# A nanobody against a Halomonas SMP-30/gluconolactonase/LRE-like protein

The surface covered by the nanobody combined strands, proline-rich loops and short stretches of helix, with nonpolar patches bordered by charged side chains. It belonged to an SMP-30/Gluconolactonase/LRE-like region domain-containing protein from Halomonas, of which the sequence below may be one domain.

Target: MKRLADIGISNGLAFSPDRRWLYHTDSLSRQILRYAFDVGSGTLGKGESWVDLERLGLPGVPDGAAVDSEGCYWSALYGGGRIVRFSSGGELLAEHPVPCPHPTMVAFGGPDLRTLFITTATQHLDAAGKARWPMAGSLLEMKVGVAGLAEPAFGRV

Starting binder: QVQLQESGGGLVQAGGSLRLSCAASGTLSRINSMGWYRQAPGKEREFVATITSSGMTAYADSVKGRFTISRDNAKNTVYLQMNSLKPEDTAVYYCAVEDYRSRSSPDVEQYWGQGTQVTVSS

Computed backbone of the complex, before any changes:
Amino acid sequence: MKRLADIGISNGLAFSPDRRWLYHTDSLSRQILRYAFDVGSGTLGKGESWVDLERLGLPGVPDGAAVDSEGCYWSALYGGGRIVRFSSGGELLAEHPVPCPHPTMVAFGGPDLRTLFITTATQHLDAAGKARWPMAGSLLEMKVGVAGLAEPAFGRV
Amino acid sequence: QVQLQESGGGLVQAGGSLRLSCAASGTLSRINSMGWYRQAPGKEREFVATITSSGMTAYADSVKGRFTISRDNAKNTVYLQMNSLKPEDTAVYYCAVEDYRSRSSPDVEQYWGQGTQVTVSS
Repeated sequence: MKRLADIGISNGLAFSPDRRWLYHTDSLSRQILRYAFDVGSGTLGKGESWVDLERLGLPGVPDGAAVDSEGCYWSALYGGGRIVRFSSGGELLAEHPVPCPHPTMVAFGGPDLRTLFITTATQHLDAAGKARWPMAGSLLEMKVGVAGLAEPAFGRV
Repeated sequence: QVQLQESGGGLVQAGGSLRLSCAASGTLSRINSMGWYRQAPGKEREFVATITSSGMTAYADSVKGRFTISRDNAKNTVYLQMNSLKPEDTAVYYCAVEDYRSRSSPDVEQYWGQGTQVTVSS
């Protein structure tokens, strides 16, 4: 039996809209894992590699994430300079470049939940890197065609 | 393999305007962003503006409100509209293209143009 507390340090933690799936990221392996989740008992099934950035040829490591109302998983690719959207089946649907190398978290917001907010970091940038990417560390936003979920714990801005 | 051609530089009086363009050609399988940097004599190259392929922009504080970056994705061309020019904008302006290639190397491949001179007289 595996419980939510057994996952340890977790980036990209998010539930599917029906809470039948829990996603989390393993930044070291560059994978996004998926667990069947039993809401009644709070237990997790066996984790499985759902998305592998290496196999997809995507840059960076998966960091913060959020799930949208269609069950798609949005991932910030730290060191990859982009936000990516995966279908519920793990297929890459979109890549959204950002003007700095280190997006860290994403969250849906705005009155209709159709604004994606993106945090970015200056971590691992020396003086030359900060001069190269002056927007690093800023909060970015973009309008999106799908609404997020009303109550994501780390997706609220 | 990537070739960048800047144009639109020249001499202009303070308060005037110029529009730079940069066309990218060659093997462009995945362009992340295109941008402009500048280098004045005796100074280090500095960031001016960038635009991603999805249209997200960023500007150096020194040019905000005066410069506007845009792109034509069909032509792989980026433009810099420079308004309210000041003598301190005098520099060689370089186009750059960034491509994030692979996790196995955190390589941001950066390709540079040859530069175009902008001179703002007082």

All structures and outcomes here were predicted by computation, and none was measured in an assay. Numbering runs sequentially along each chain, not by an antibody scheme.

At the start, the binder's CDR1 loop met target Arg82 and Glu95, and CDR2 lay across target Pro97, Val98 and Pro99. CDR3 reached from target Pro59 to Arg132 and Trp133. Each round made substitutions in the baseline, the best design up to that point.

## Round 1: M56F and Q110E

M56F with Q110E was predicted to stabilize the complex. In CDR2, binder Phe56 kept methionine's contacts with target Val98, Pro99, Leu140 and Met142 and added Glu141. In CDR3, Gln110 had rested against target Arg132, whereas Glu110 formed a salt bridge to it. A ring on a largely nonpolar patch and an acid beside an arginine were both plausible gains, though their shares could not be separated. Both entered the baseline.

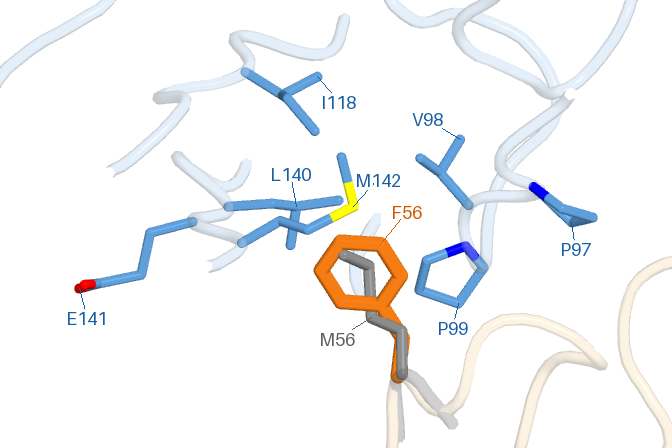
M56F beside target Val98, Pro99, Leu140 and Met142, with the old side chain gray, the new one orange and target residues blue. In every panel, a dashed line is a polar contact in that particular model; only those that persist from model to model count as bonds in the text.

## Round 2: E98F and V108I

Strong destabilization was predicted for E98F with V108I, and neither was kept. In CDR3, Phe98 lay against target Arg132 and Trp133 but lacked glutamate's hydrogen bond to Trp133. Binder Ile108 reached that tryptophan, where valine had made no steady contact. The binder shifted, and its Arg30 lost target Gly57, Leu58 and Pro59, suggesting that the added bulk disturbed the fit elsewhere.

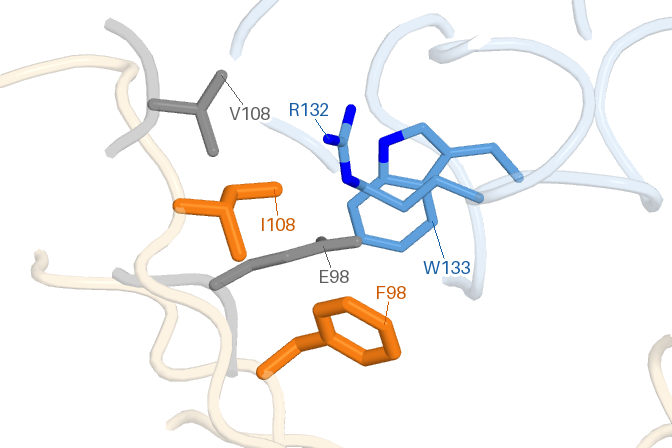
E98F and V108I beside target Arg132 and Trp133.

## Round 3: S53I and R101L

S53I and R101L together were predicted to destabilize the complex greatly and were discarded. Binder Ser53 had only grazed target Pro97, as binder Arg101 had target Pro59. With both made hydrophobic, the nanobody could not be placed reliably. Those faint original contacts did not explain the loss.

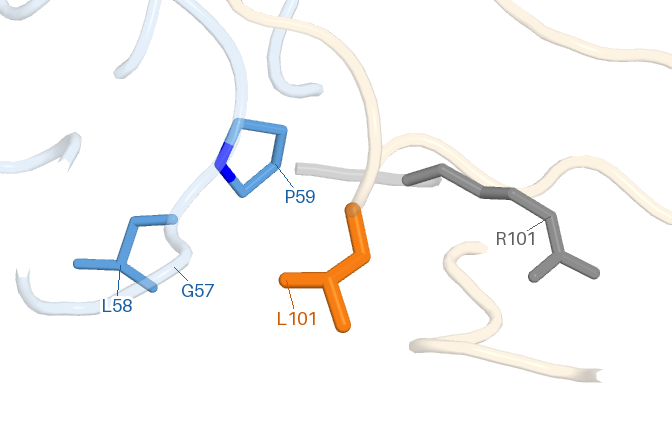
R101L near target Gly57, Leu58 and Pro59.

## Round 4: E98F

Alone, E98F was predicted to destabilize the complex severely, so the baseline stood. Binder Glu98 had both touched and hydrogen-bonded to target Trp133, and the variant had no dependable binding geometry. Phenylalanine cannot reproduce that bond, on which this baseline may have relied.

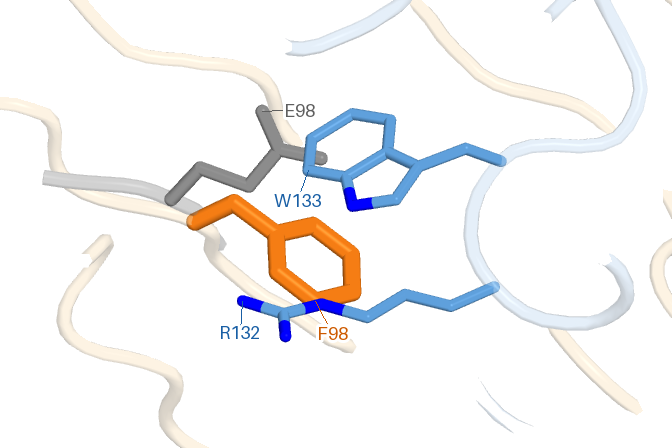
E98F with target Arg132 and Trp133.

## Round 5: E98F and D99E

Pairing E98F with D99E also brought a large predicted destabilization, and the pair was dropped. Binder Asp99 had no steady target partner. Lengthening it did not offset replacing the glutamate that bonded to target Trp133, and the binder's position remained uncertain.

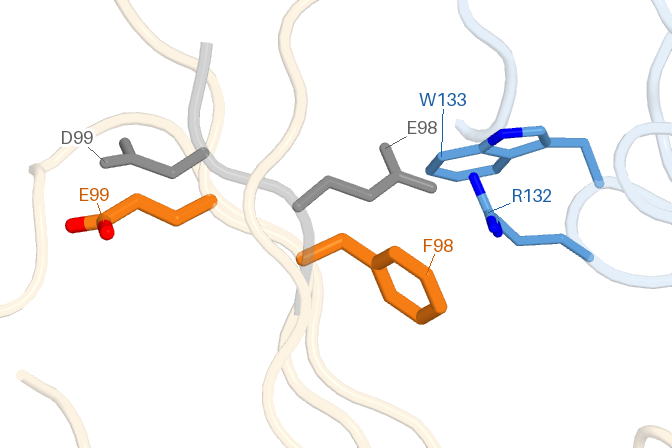
E98F and D99E, shown with target Arg132 and Trp133.

## Round 6: D99E

D99E by itself was predicted to destabilize the complex sharply and was rejected. Neither acid steadily touched the target, yet binder Asn32 lost its contact with target Pro97 and its hydrogen bond to the Gly81 backbone. Binder Tyr37 also lost its bond to the backbone of target Arg132. Aspartate may therefore have acted indirectly, by shaping CDR3.

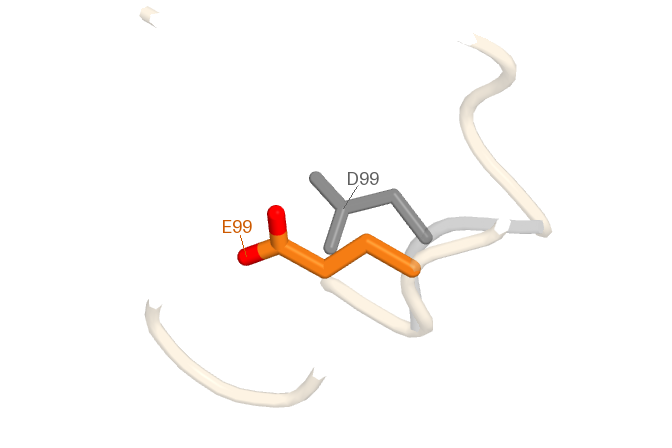
D99E, with no target residue near enough to be drawn.

## Round 7: S102L and D107L

The complex was predicted to be less stable with S102L and D107L, which were set aside. Binder Ser102 had touched target Gly57 and hydrogen-bonded to the Leu58 backbone, whereas leucine merely brushed Leu58 and Pro59. Binder position 107 had no steady contact before or after. Losing serine's close polar fit was a likely cause, though it was not tested alone.

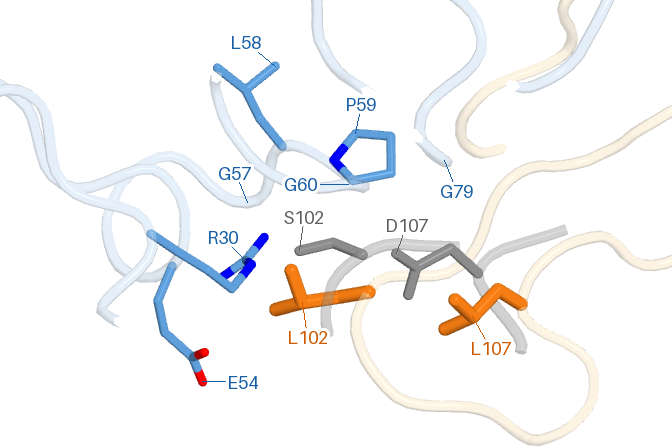
S102L and D107L, shown with target Gly57, Leu58, Pro59 and Gly60.

## Round 8: R30Y and R103H

R30Y with R103H was predicted to destabilize the complex heavily and was not retained. In CDR1, Arg30 had formed a salt bridge with target Glu95, bonded to the Gly57 backbone and lain against Leu58, Pro59 and Arg82. Binder Arg103 had scarcely reached the target's own Arg30. No reliable arrangement emerged, perhaps because neutral tyrosine could not replace the salt bridge.

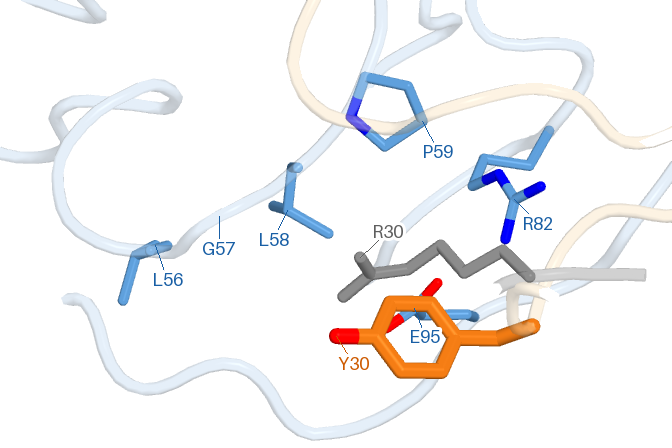
R30Y laid onto the baseline's pose, near target Gly57, Leu58, Arg82 and Glu95.

## Round 9: E98M and E110Q

For E98M with E110Q, the prediction was marked destabilization, and the baseline kept both glutamates. They had supplied the hydrogen bond to target Trp133 and the salt bridge to Arg132. The variant could not be positioned with confidence, possibly because it removed both negative charges near that arginine.

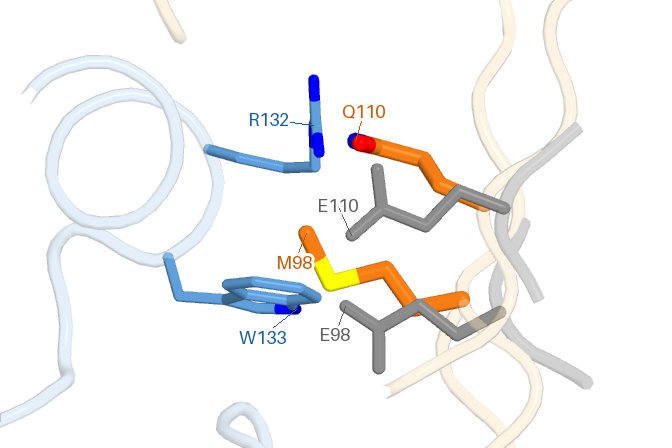
E98M and E110Q laid onto the baseline's pose, beside target Arg132 and Trp133.

## Round 10: F56M and E98I

Predicted stability fell steeply with F56M and E98I, so neither was adopted. The pair removed the ring from the patch around target Leu140 and the hydrogen-bond partner from target Trp133. Either loss could have mattered, and there was no trustworthy structure to distinguish them.

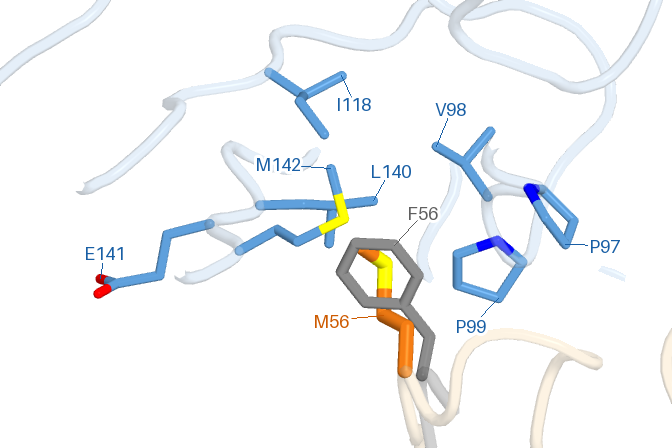
F56M beside target Val98, Pro99, Leu140 and Met142.

## Round 11: R30Y and F56M

Combining R30Y with F56M was predicted to destabilize the complex greatly, leaving the baseline unchanged. The binder gave up both the charge that paired with target Glu95 and the ring covering target Val98 and Leu140. Its placement became uncertain, plausibly because two separate anchors were weakened together.

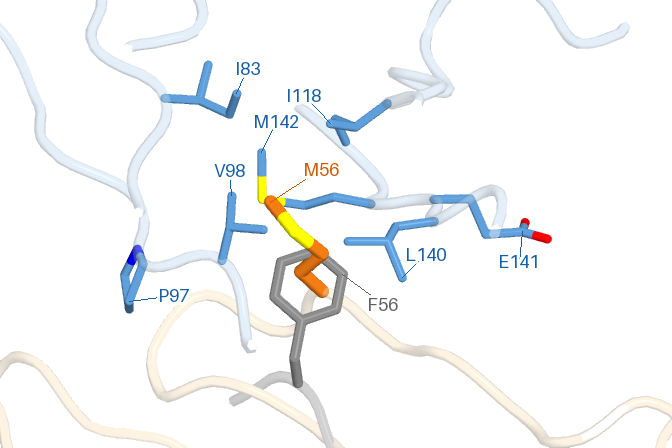
F56M among target Val98, Ile118, Leu140 and Met142.

## Round 12: D107V

D107V was predicted to leave stability essentially unchanged and was not carried forward. Neither side chain made steady contact with the target. Binder Val108 gained contact with target Trp133, while binder Ser102 lost its hydrogen bond to the target Leu58 backbone. Position 107 thus seemed not to need its charge.

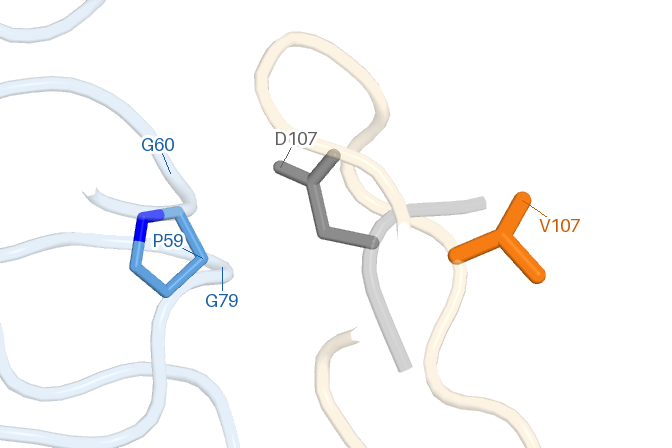
D107V, shown with target Pro59, Gly60 and Gly79.

## Round 13: N32G and S53R

Together, N32G and S53R were predicted to stabilize the complex greatly, and they joined the baseline. Binder Asn32 had hydrogen-bonded to target Arg82 and the backbones of Gly81 and Val98, whereas glycine only skimmed Arg82 and Pro97. Binder Arg53 lay against target Pro97, which serine had hardly reached, and bonded to the Glu95 backbone despite the nearby positive charge of Arg82. The backbone of binder Arg30 also gained a hydrogen bond to target Arg82.

Removing the asparagine side chain may have made room for the long arginine, but neither substitution was tried alone.

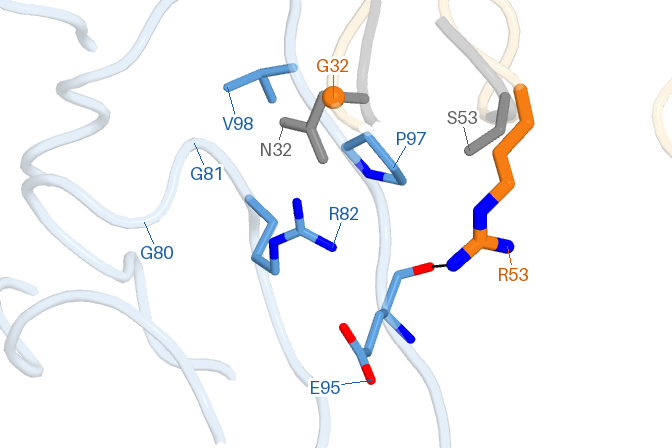
N32G and S53R near target Gly81, Arg82, Glu95 and Pro97.

## Round 14: S54F and Y100E

S54F with Y100E was predicted to be strongly destabilizing and was discarded. Binder Ser54 had touched target His96 and bonded to the Pro97 backbone. Binder Tyr100 had covered target Pro59, Gly79, Gly80, Gly81 and Pro101, a surface better suited to a flat ring than to a carboxylate. The variant found no dependable placement, which could reflect that mismatch, crowding at binder position 54, or both.

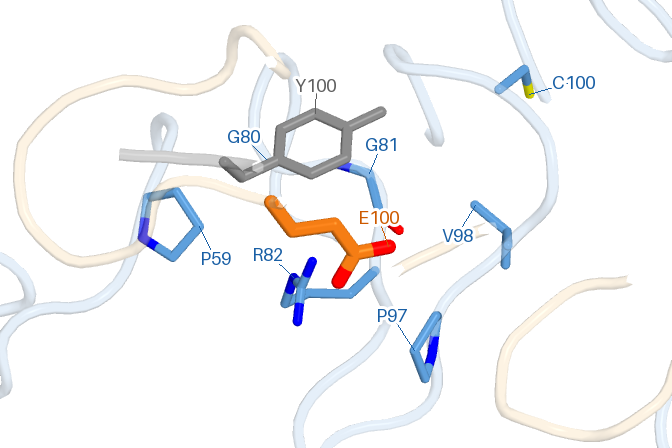
Y100E laid onto the baseline's pose, near target Pro59, Gly80 and Gly81.

## Round 15: E98F

Made in the current baseline, E98F was predicted to stabilize the complex and was kept. Binder Glu98 had held a salt bridge to target Arg132 and a hydrogen bond to Trp133. Phenylalanine instead packed against both, whose flat side-chain groups suit an aromatic partner. In the binder's framework, Phe47 gained contact with target Met135, while Tyr37 lost a hydrogen bond to Arg132.

The same substitution had been strongly destabilizing in the prediction of round 4, and only N32G and S53R distinguished the two backgrounds. That pair may have seated the binder so that the ring fitted, or made glutamate's bonds dispensable.

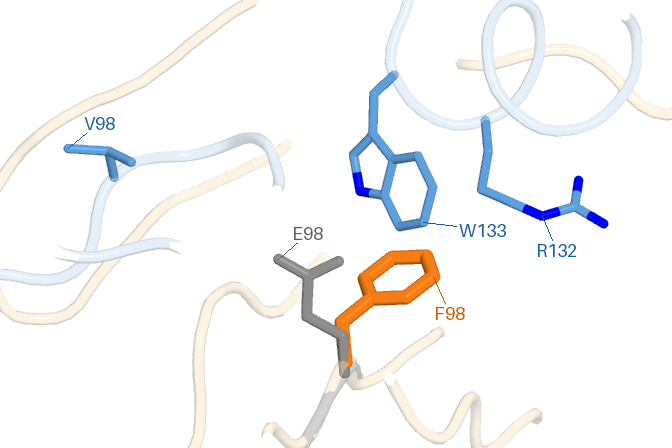
E98F beside target Val98, Arg132 and Trp133.

## Round 16: F98Y and V108R

F98Y with V108R gave a large predicted destabilization and was rejected. Binder Phe98 and Val108 had both rested on target Trp133, and the variant's contacts could not be established. The added hydroxyl may have lacked room, or the new arginine may have been repelled by target Arg132.

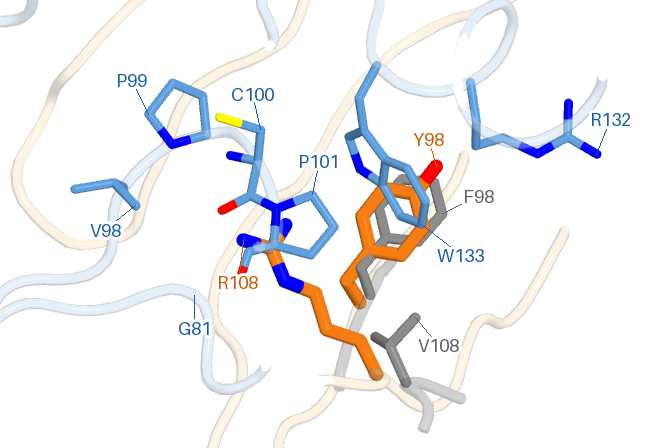
V108R and F98Y laid onto the baseline's pose, near target Pro101, Arg132 and Trp133.

## Round 17: R30D and A58F

R30D and A58F were predicted to destabilize the complex severely, and neither was retained. Aspartate put a short, negative side chain where binder Arg30 had paired with target Glu95. Phenylalanine added bulk where binder Ala58 had fitted against target Met135. Without a reliable structure, repulsion and crowding both remained possible causes.

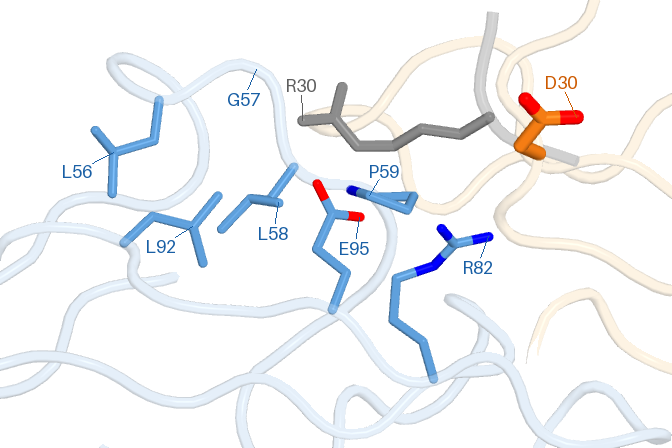
R30D laid onto the baseline's pose, near target Leu58, Pro59, Arg82 and Glu95.

## What the target wants from a binder

The best design came from round 15 and carried N32G, S53R, M56F, E98F and Q110E. Its interface was modelled with confidence, and its complex was predicted to be far more stable than the starting one.

Final binder: QVQLQESGGGLVQAGGSLRLSCAASGTLSRIGSMGWYRQAPGKEREFVATITRSGFTAYADSVKGRFTISRDNAKNTVYLQMNSLKPEDTAVYYCAVFDYRSRSSPDVEEYWGQGTQVTVSS

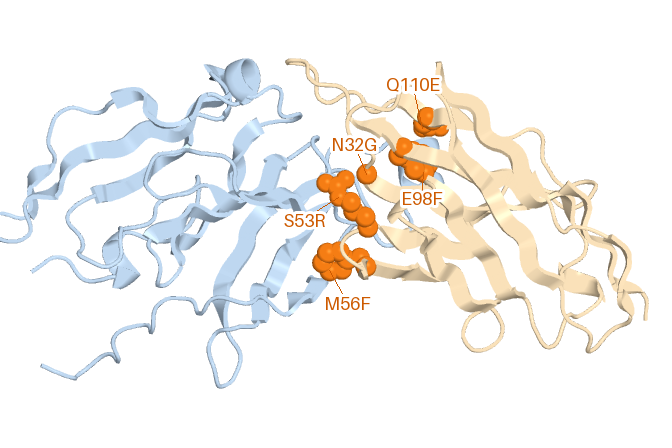
The whole final complex, with the target pale blue, the binder pale orange and the side chains that differ from the start as orange spheres.

The predictions favored designs with aromatic rings on three patches: binder Phe56 around target Val98 and Leu140, binder Tyr100 over the target's glycine and proline loops, and binder Phe98 against target Arg132 and Trp133. The last was favored only once binder Gly32 and Arg53 were present; without them, glutamate was preferred. Two salt bridges flanked these patches, from binder Arg30 to target Glu95 and from binder Glu110 to target Arg132.

The favored binder also kept serines at 54 and 102 near the target backbone, and compact nonpolar residues at 58 and 108, although these positions were varied only in pairs. Position 107 tolerated valine. The predictions argued against designs that removed the salt-bridging charges or the rings at 56 and 100, enlarged those small residues, or lengthened binder Asp99, even though it made no steady contact with the target.